Substitutions in a nanobody against a Microvirga DUF695 protein

The target is a DUF695 domain-containing protein from Microvirga.

Target sequence: MNWLSRIIGKQPASGGNYILPQQALFIRLDSHSLPAAIYEEYTLSGLESQLEVALGALGEIDGHARGAEDTIIYLYGRDAEAMYRAVERILKTHPLAQDASVTIRKGPPGTARYEIYTLN

Starting nanobody, numbered sequentially along the chain: EVQLVESGGGVVQPGGSLRLSCAASGFKIRLYGMYWYRQAAGIERELIASIRRRGRTDYVDSVKGRFTISRDNSENTMYLQMNSLRAEDTGLYYCATELIGSHHIYDVWGQGTLVTVSS

The predicted pose of the binder on its target:
């Protein structure tokens, strides 16, 4: 299977039990260093709702995972750069996303290059 | 120590079944997407099945309807049930994950388990 042909050509709709070599956008949030009032006033579910609206048909959110010092929000779609452009303004202005970074994966896991950008 | 260990490979006739296991240690699989790859001789490893954190599964066309990825978070183990095996399914099967850290992405691979389908 040629990974590039799926980027150039029309890809099947996401869903069901088949693998589409998909791109990913991982949003890393600082979950411990911000002022406590920010964590009290703003919720991850609220941020995810804004991201979902901005993302539209470009992709989907697969929830988040909390780590010791950060929280990762998982976005999947056909075009990770397009997803980033769609959510970039939210990430640059939302109080929970101070000092956030994003990781763009432009192909399947384990074999694709990863690009990391710090916001701010 | 972060580790993935595959088991369950072996020799089977066409049409047969095998169940592969991928035991994880040093991290909790419920927090990450998990993947199965296979590698036939002389070919790049190919992603064949994935299971996302929230349970969505995806497969390449060549294994759909025959293979099922699943996991047991309480046993920290992922599985690949392989039915209706064909000669072209012969290869080394790896489990893998991506650990996403503060400063890097860390790919974790098992050592592989060999599946041979021959009559």
């Amino acid at each position: 299977m040629n990974w590039l042909s799926r980027i150039i050509g029309k890809q099947p709709a996401s869903g069901g039990n088949y693998i589409l070599p998909q791109q990913a956008l991982f949003i890393r949030l600082d979950s411990h260093s911000l002022p406590a009032a920010i964590y009290e006033e703003y919720t991850l579910s609220g941020l995810e709702s804004q991201l979902e609206v901005a993302l539209g048909a470009l992709g989907e959110i697969d929830g988040h995972a909390r780590g010791a010092e950060d929280t990762i929000i998982y976005l999947y779609g056909r075009d990770a750069e397009a997803m980033y452009r769609a959510v970039e303004r939210i990430l640059k202005t939302h109080p929970l996303a101070q000092d956030a970074s994003v990781t763009i994966r432009k192909g399947p896991p384990g074999t694709a290059r990863y690009e990391i950008y710090t916001l701010n | 120590e972060v580790q993935l260990v595959e088991s369950g490979g072996g020799v089977v006739q066409p049409g047969g079944s095998l169940r592969l296991s991928c035991a994880a240690s040093g991290f909790k699989i419920r927090l990450y997407g998990m993947y199965w790859y296979r590698q036939a001789a002389g070919i790049e490893r190919e992603l064949i099945a994935s299971i996302r954190r929230r349970g969505r599964t995806d497969y390449v066309d060549s294994v759909k309807g025959r293979f099922t990825i699943s996991r047991d978070n309480s046993e920290n183990t992922m599985y690949l049930q392989m039915n209706s095996l064909r000669a072209e399914d012969t290869g080394l099967y790896y489990c893998a994950t991506e650990l996403i850290g503060s400063h890097h992405i860390y790919d974790v691979w098992g050592q592989g388990t060999l599946v041979t389908v021959s009559s």

All structures and effects on binding described here are computational predictions, not laboratory measurements.

What does Y35M+R56T+G101E do to the starting nanobody? The variant scores about level with this parent sequence and is not kept. In CDR1, M35 rests against target P109 as tyrosine did, while E101 in CDR3 finds no lasting partner. The binder moves, and CDR2 loses both the R56 salt bridge to target E60 and the R52 hydrogen bond to target Q22, so neither appears essential.

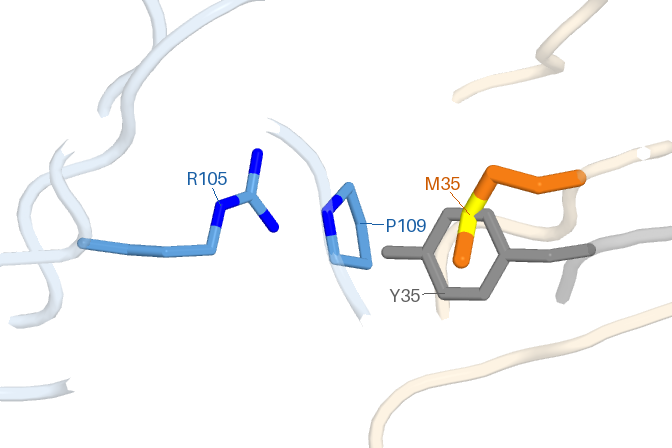
Y35M beside target R105 and P109, with the old side chain in gray, the new one in orange and target residues in blue. The close-ups each come from a single predicted structure, whose polar contacts are dashed; the text follows the consensus of the predictions, so the two can differ.

How does R54H fare alone? It brings no clear predicted change, and the parent sequence stays. Histidine keeps this CDR2 position against target D62 and adds hydrogen bonding to it through backbone and side chain. Binder R52 loses its hydrogen bond to target Q22, which may offset the new bonding.

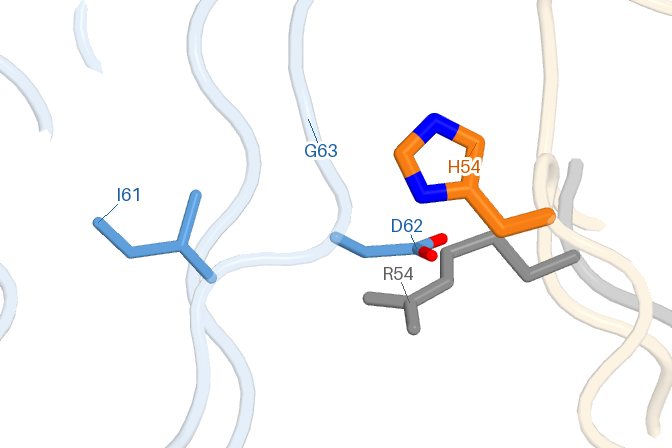
R54H with target I61, D62 and G63.

What follows from R52M+R56S in CDR2? The variant roughly ties with the parent sequence and is set aside. Both arginines give up their salt bridges to target E60, and the hydrogen bond to target Q22 goes too. In the adjusted pose, M52 still lies against target D62 and Y76, suggesting that an uncharged side chain can serve here.

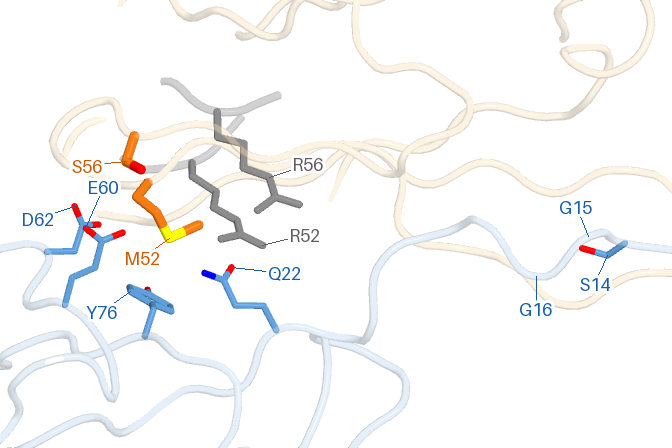
R52M+R56S near target Q22, E60, D62 and Y76.

And R52Y+R54A? Neither a gain nor a loss is predicted, so the parent sequence stands. The binder repositions, with Y52 meeting target Y76 but lacking the arginine's contacts with target Q22, E60 and D62. A54 hydrogen bonds to target D62 through its backbone, an interaction that needs no long side chain.

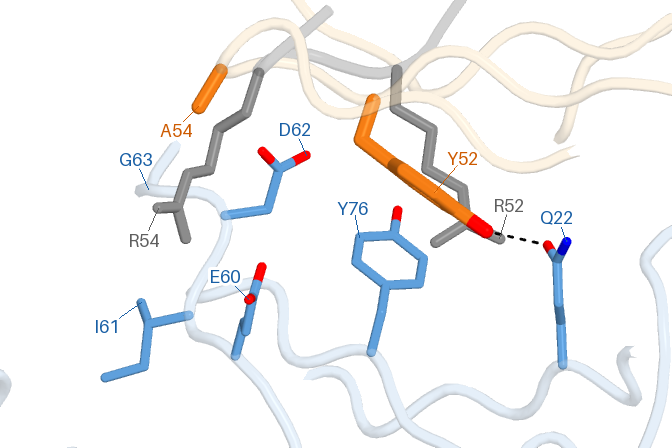
R52Y+R54A among target Q22, E60, D62 and Y76.

How does R52L+S102P compare? It scores above the parent sequence and takes its place. The binder resettles, and L52 keeps contact with target D62 and Y76 while giving up the polar links to target Q22 and E60. In CDR3, P102 only grazes target R28, much as serine did. Leucine may suit the aromatic surface of target Y76, or proline may stiffen the loop, but their contributions cannot be separated.

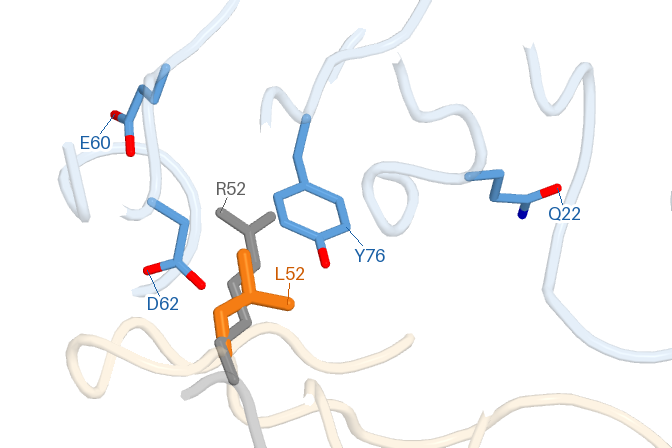
R52L with target Q22, E60, D62 and Y76.

What happens with L52P+D58F? This is a predicted loss, and the variant is dropped. In the parent sequence, L52 sits against target D62 and Y76, and D58 against target L20. The variant cannot be placed reliably, so its contacts are unknown. Proline restricts the backbone and could distort CDR2, although the phenylalanine may also contribute.

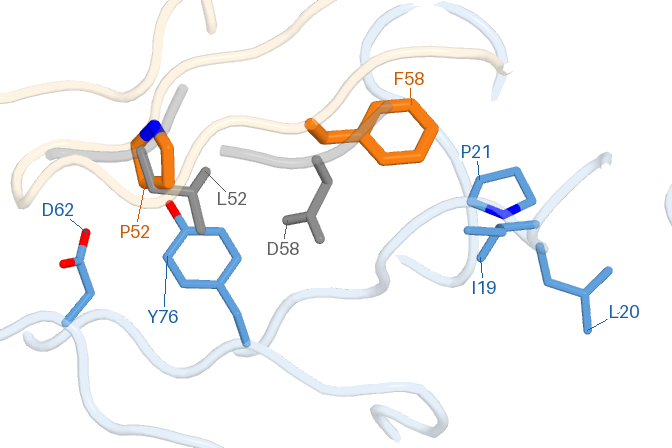
L52P+D58F near target L20, D62 and Y76.

Where does L52Y+E98V land? It scores far below the parent sequence and is discarded, with no dependable model of the complex. Binder E98 in CDR3 had formed a salt bridge with target R105 and a hydrogen bond with target Y114, and valine's side chain can make neither. Since tyrosine at 52 was tolerated earlier, losing the glutamate is the likelier cause.

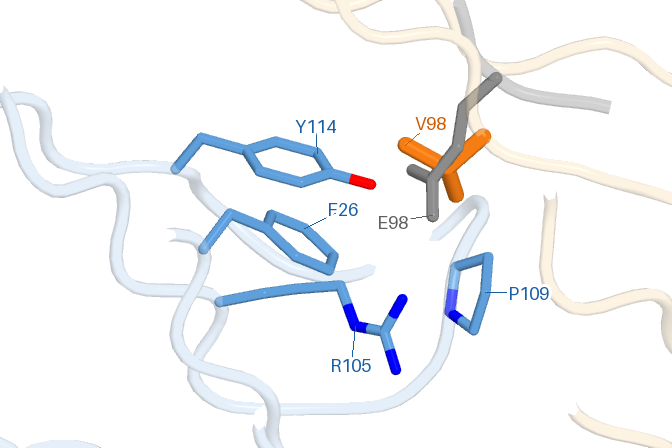
E98V beside target F26, R105, P109 and Y114.

What is the effect of Y59L+E98D+I105P? A loss is predicted, so the parent sequence remains. No trustworthy pose emerges, leaving only the old contacts as clues. Aspartate keeps the charge of E98 but may be too short to reach target R105 and Y114. Proline replaces an isoleucine that lay against target T103 and Y114, and could bend CDR3. Y59 had only skimmed target L20.

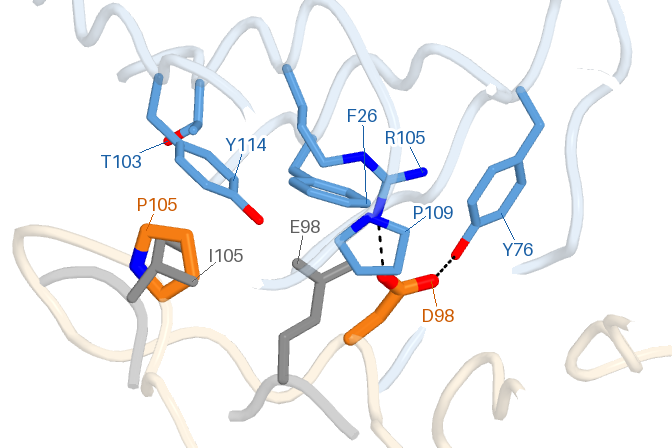
E98D+I105P with target F26, T103, R105 and Y114.

How does L31D+L52Y+D58Y+I100V perform? It scores on a par with the parent sequence and is not carried forward. In a changed pose, D31 meets target A65 and makes a backbone hydrogen bond to target Y74, while Y52 retains target D62 and Y76. Y58 only brushes the target loop around L20. The smaller V100 holds target F26 and I72 but lets go of Y74, so added and lost contacts may balance.

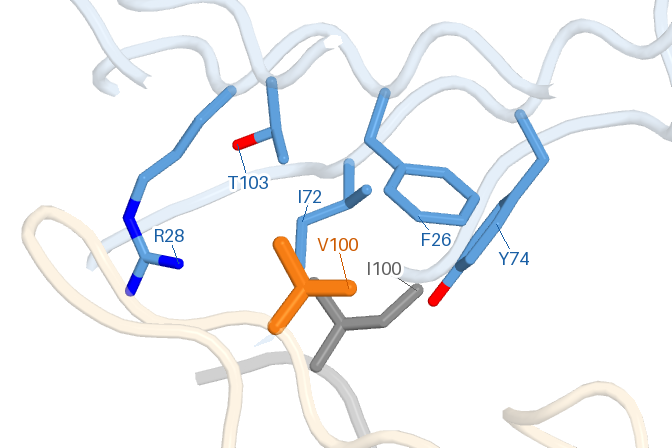
I100V next to target F26, I72 and Y74.

What comes of D58K+Y59T? The variant scores below the parent sequence and is rejected. K58 trades contact with target L20 for a salt bridge to target E60, T59 loses the tyrosine's faint touch on that same leucine, and the binder moves. One reading is that an exposed charge pair does not repay the loss of contact with this hydrophobic loop.

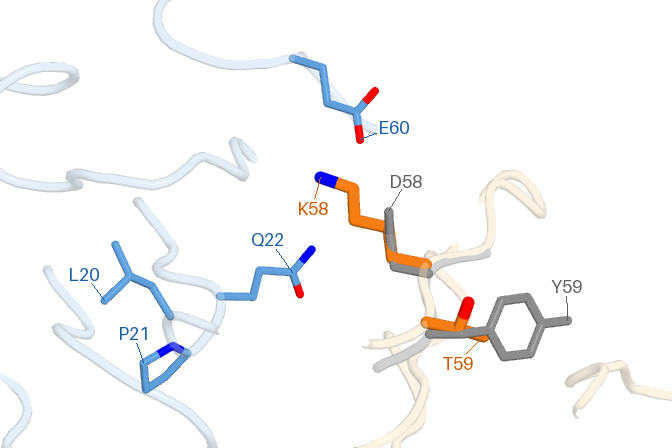
D58K+Y59T near target L20, P21 and E60.

What about R56M+E98Y? The result is a large predicted loss, and neither substitution is kept. The binder has no reliable placement, and it lacks the charges that paired R56 with target E60 and E98 with target R105. Earlier variants shed R56 without evident cost, which points toward position 98, where a bulky neutral ring cannot reproduce the salt bridge.

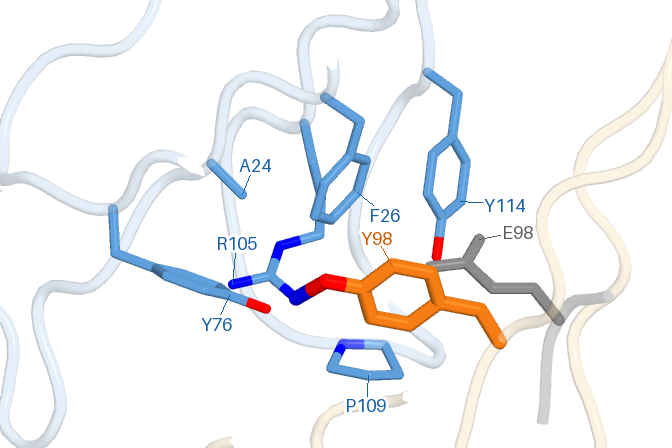
E98Y among target F26, R105, P109 and Y114.

How does S50F+R54H+I100V+D107E turn out? It gives a predicted gain and becomes the parent sequence. F50 lays its ring against target L20 and P21, a loop that serine hardly reached. E107, longer than aspartate, contacts target P109 and hydrogen bonds to target Y114 and the backbone of target G110. Binder W109 also meets target G110, while binder E98 leaves target P109. H54 adds a hydrogen bond to target D62, and V100 releases target Y74. Both appeared earlier in neutral variants, so F50 and E107 are the more plausible contributors, though neither is tested alone.

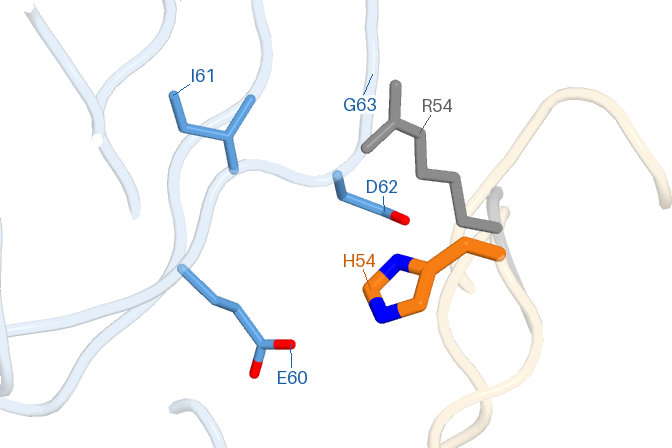
R54H beside target E60, D62 and G63.

What does Y35G+R53Y+E98D+P102L do? It falls far below the parent sequence and is abandoned, with no credible pose to inspect. Binder R53 had hydrogen bonded to the backbone of target D62 and H64, and Y35 had covered target P109. Removing that guanidinium group and that ring while shortening E98 could weaken several parts of the interface together. P102 had made only glancing contact.

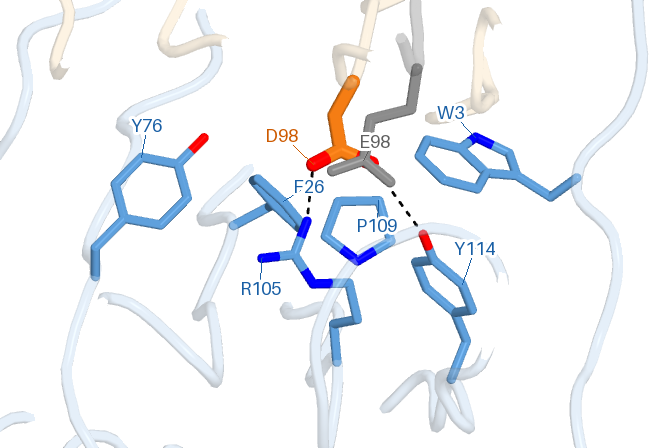
E98D with target F26, R105 and Y114.

How is F50R+Y59H+G101Y+I105M judged? A large loss is predicted, leaving the parent sequence in place. The complex is too uncertain to show new contacts. Arginine puts a charge where F50 met the nonpolar target L20 and P21, and methionine replaces a branched side chain lying on target F26, T103 and Y114. Y59 and G101 made little or no contact, though losing glycine could strain CDR3. No single cause can be picked out.

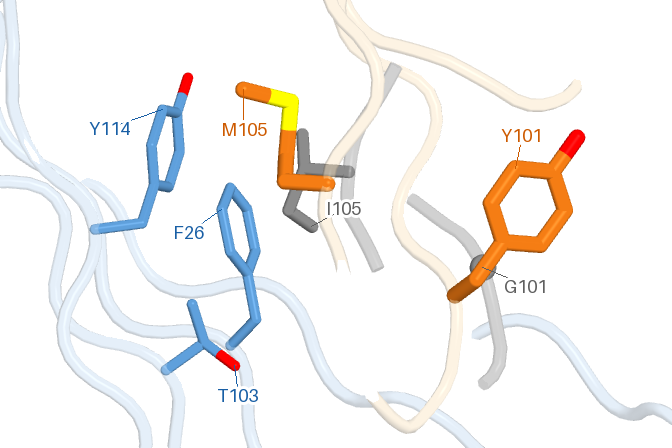
I105M+G101Y near target F26, T103 and Y114.

What results from Y35L+D58E? The prediction is essentially unchanged, and the variant is not adopted. L35 still meets target P109 and E58 still meets target L20, although binder E107 no longer nestles against target Y114. Like methionine before it, leucine seems to offer the target proline enough nonpolar surface.

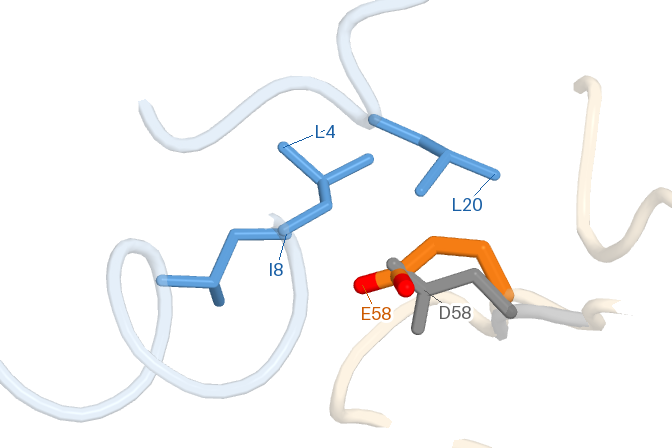
D58E near target L20, with the old binder laid onto the new pose.

How does G33A fare by itself? It scores above the parent sequence and is carried forward. Glycine at this CDR1 position had no consistent target contact, whereas alanine's methyl group just reaches target Y76. So light a touch hardly explains the result. Alanine may also fill a small gap or steady the backbone.

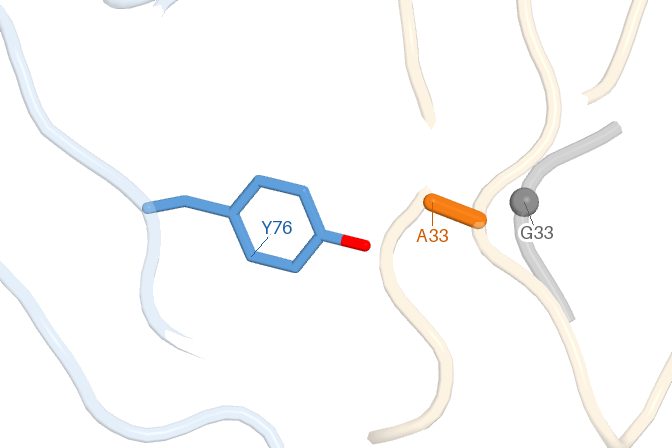
G33A beside target Y76.

What is the outcome of D58Y+P102T+I105V? It is a predicted gain, and the variant becomes the parent sequence. Y58 lies against target L20 and P21 and hydrogen bonds to target E60, replacing a negative charge near that acid. T102 meets target R28 and hydrogen bonds to target D70, which proline's side chain cannot do. V105 keeps target Y114 but loses target F26 and T103. Elsewhere, binder A33 settles onto target Y76, while binder L47, F50 and V60 leave target L20. The new hydrogen bonds may help, but Y58 also appeared in a neutral variant, so the credit belongs to the combination.

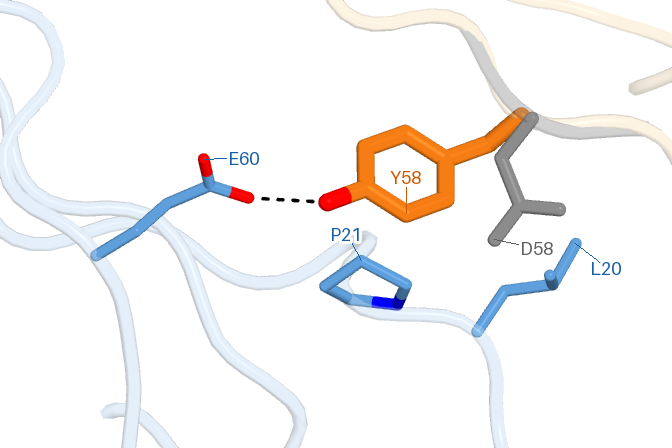
D58Y with target L20, P21 and E60, with the old binder laid onto the new pose.

What does H103K do? It scores about the same as the parent sequence, which is retained. Histidine and lysine both make only marginal contact with target I116, suggesting that this CDR3 position lies at the edge of the interface.

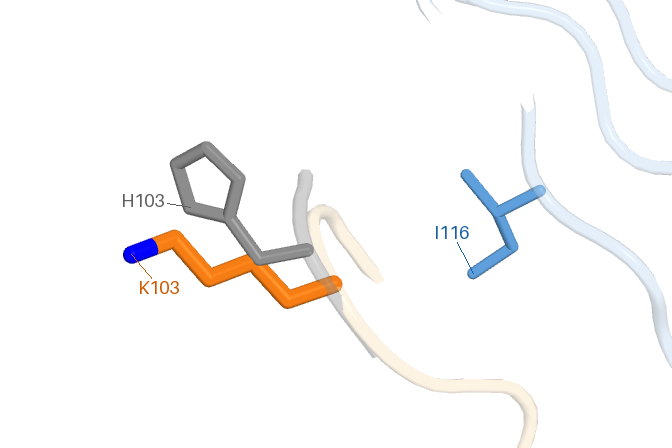
H103K next to target I116.

How does L52Y+R56K compare? It scores below the parent sequence and is not kept. K56 preserves the salt bridge to target E60, while Y52 contacts target D62 and Y76 but lacks leucine's contact with target E60. Binder A33 loses target Y76, although binder V60 regains target L20. Tyrosine at 52 was tolerated when position 33 was glycine, so its ring may now compete with alanine for room, but an effect of lysine cannot be excluded.

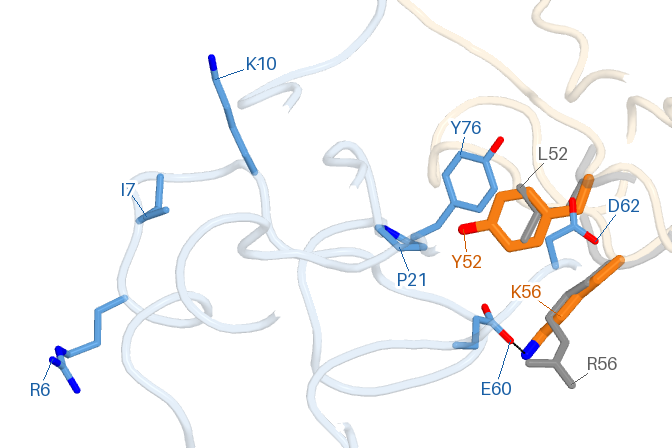
L52Y+R56K near target E60, D62 and Y76.

The best design overall carries G33A+S50F+R52L+R54H+D58Y+I100V+S102T+I105V+D107E relative to the starting nanobody. It scores far above the start, and its interface is predicted with confidence.

Final sequence: EVQLVESGGGVVQPGGSLRLSCAASGFKIRLYAMYWYRQAAGIERELIAFILRHGRTYYVDSVKGRFTISRDNSENTMYLQMNSLRAEDTGLYYCATELVGTHHVYEVWGQGTLVTVSS

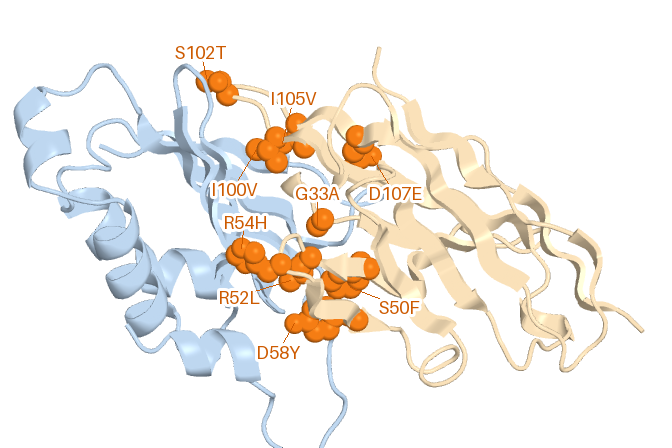
The whole final complex, with the target in pale blue, the binder in pale orange and the side chains that differ from the start as orange spheres.

Against this target, the predictions favor a CDR3 with glutamate at 98, pairing with target R105 and hydrogen bonding to target Y114, and another at 107, long enough to reach target G110 and Y114. Branched hydrophobic residues suit 100, against target F26 and I72, and 105, against target Y114. Threonine at 102 supplies a small polar partner for target D70. Binder Y35, Y37, L47 and W109 gather around the target loop from P108 to G110, and position 35 also accepts leucine or methionine.

Across CDR1 and CDR2, the favored arrangement places alanine at 33 and leucine at 52 against target Y76, with aromatic rings at 50 and 58 along the target loop from L20 to Q22. Arginine at 53 hydrogen bonds to the backbone of target D62 and H64. Binder positions 54, 56 and 103 appear more permissive, and salt bridges to target E60 bring no evident advantage.

The predictions argue most consistently against replacing binder E98, even with aspartate, although every such variant carries other substitutions too. With the same caution, they disfavor proline at 52 or 105, a positive charge at 50 or 58, tyrosine at 52 alongside A33, and combinations that strip the side chain from 35 and replace R53.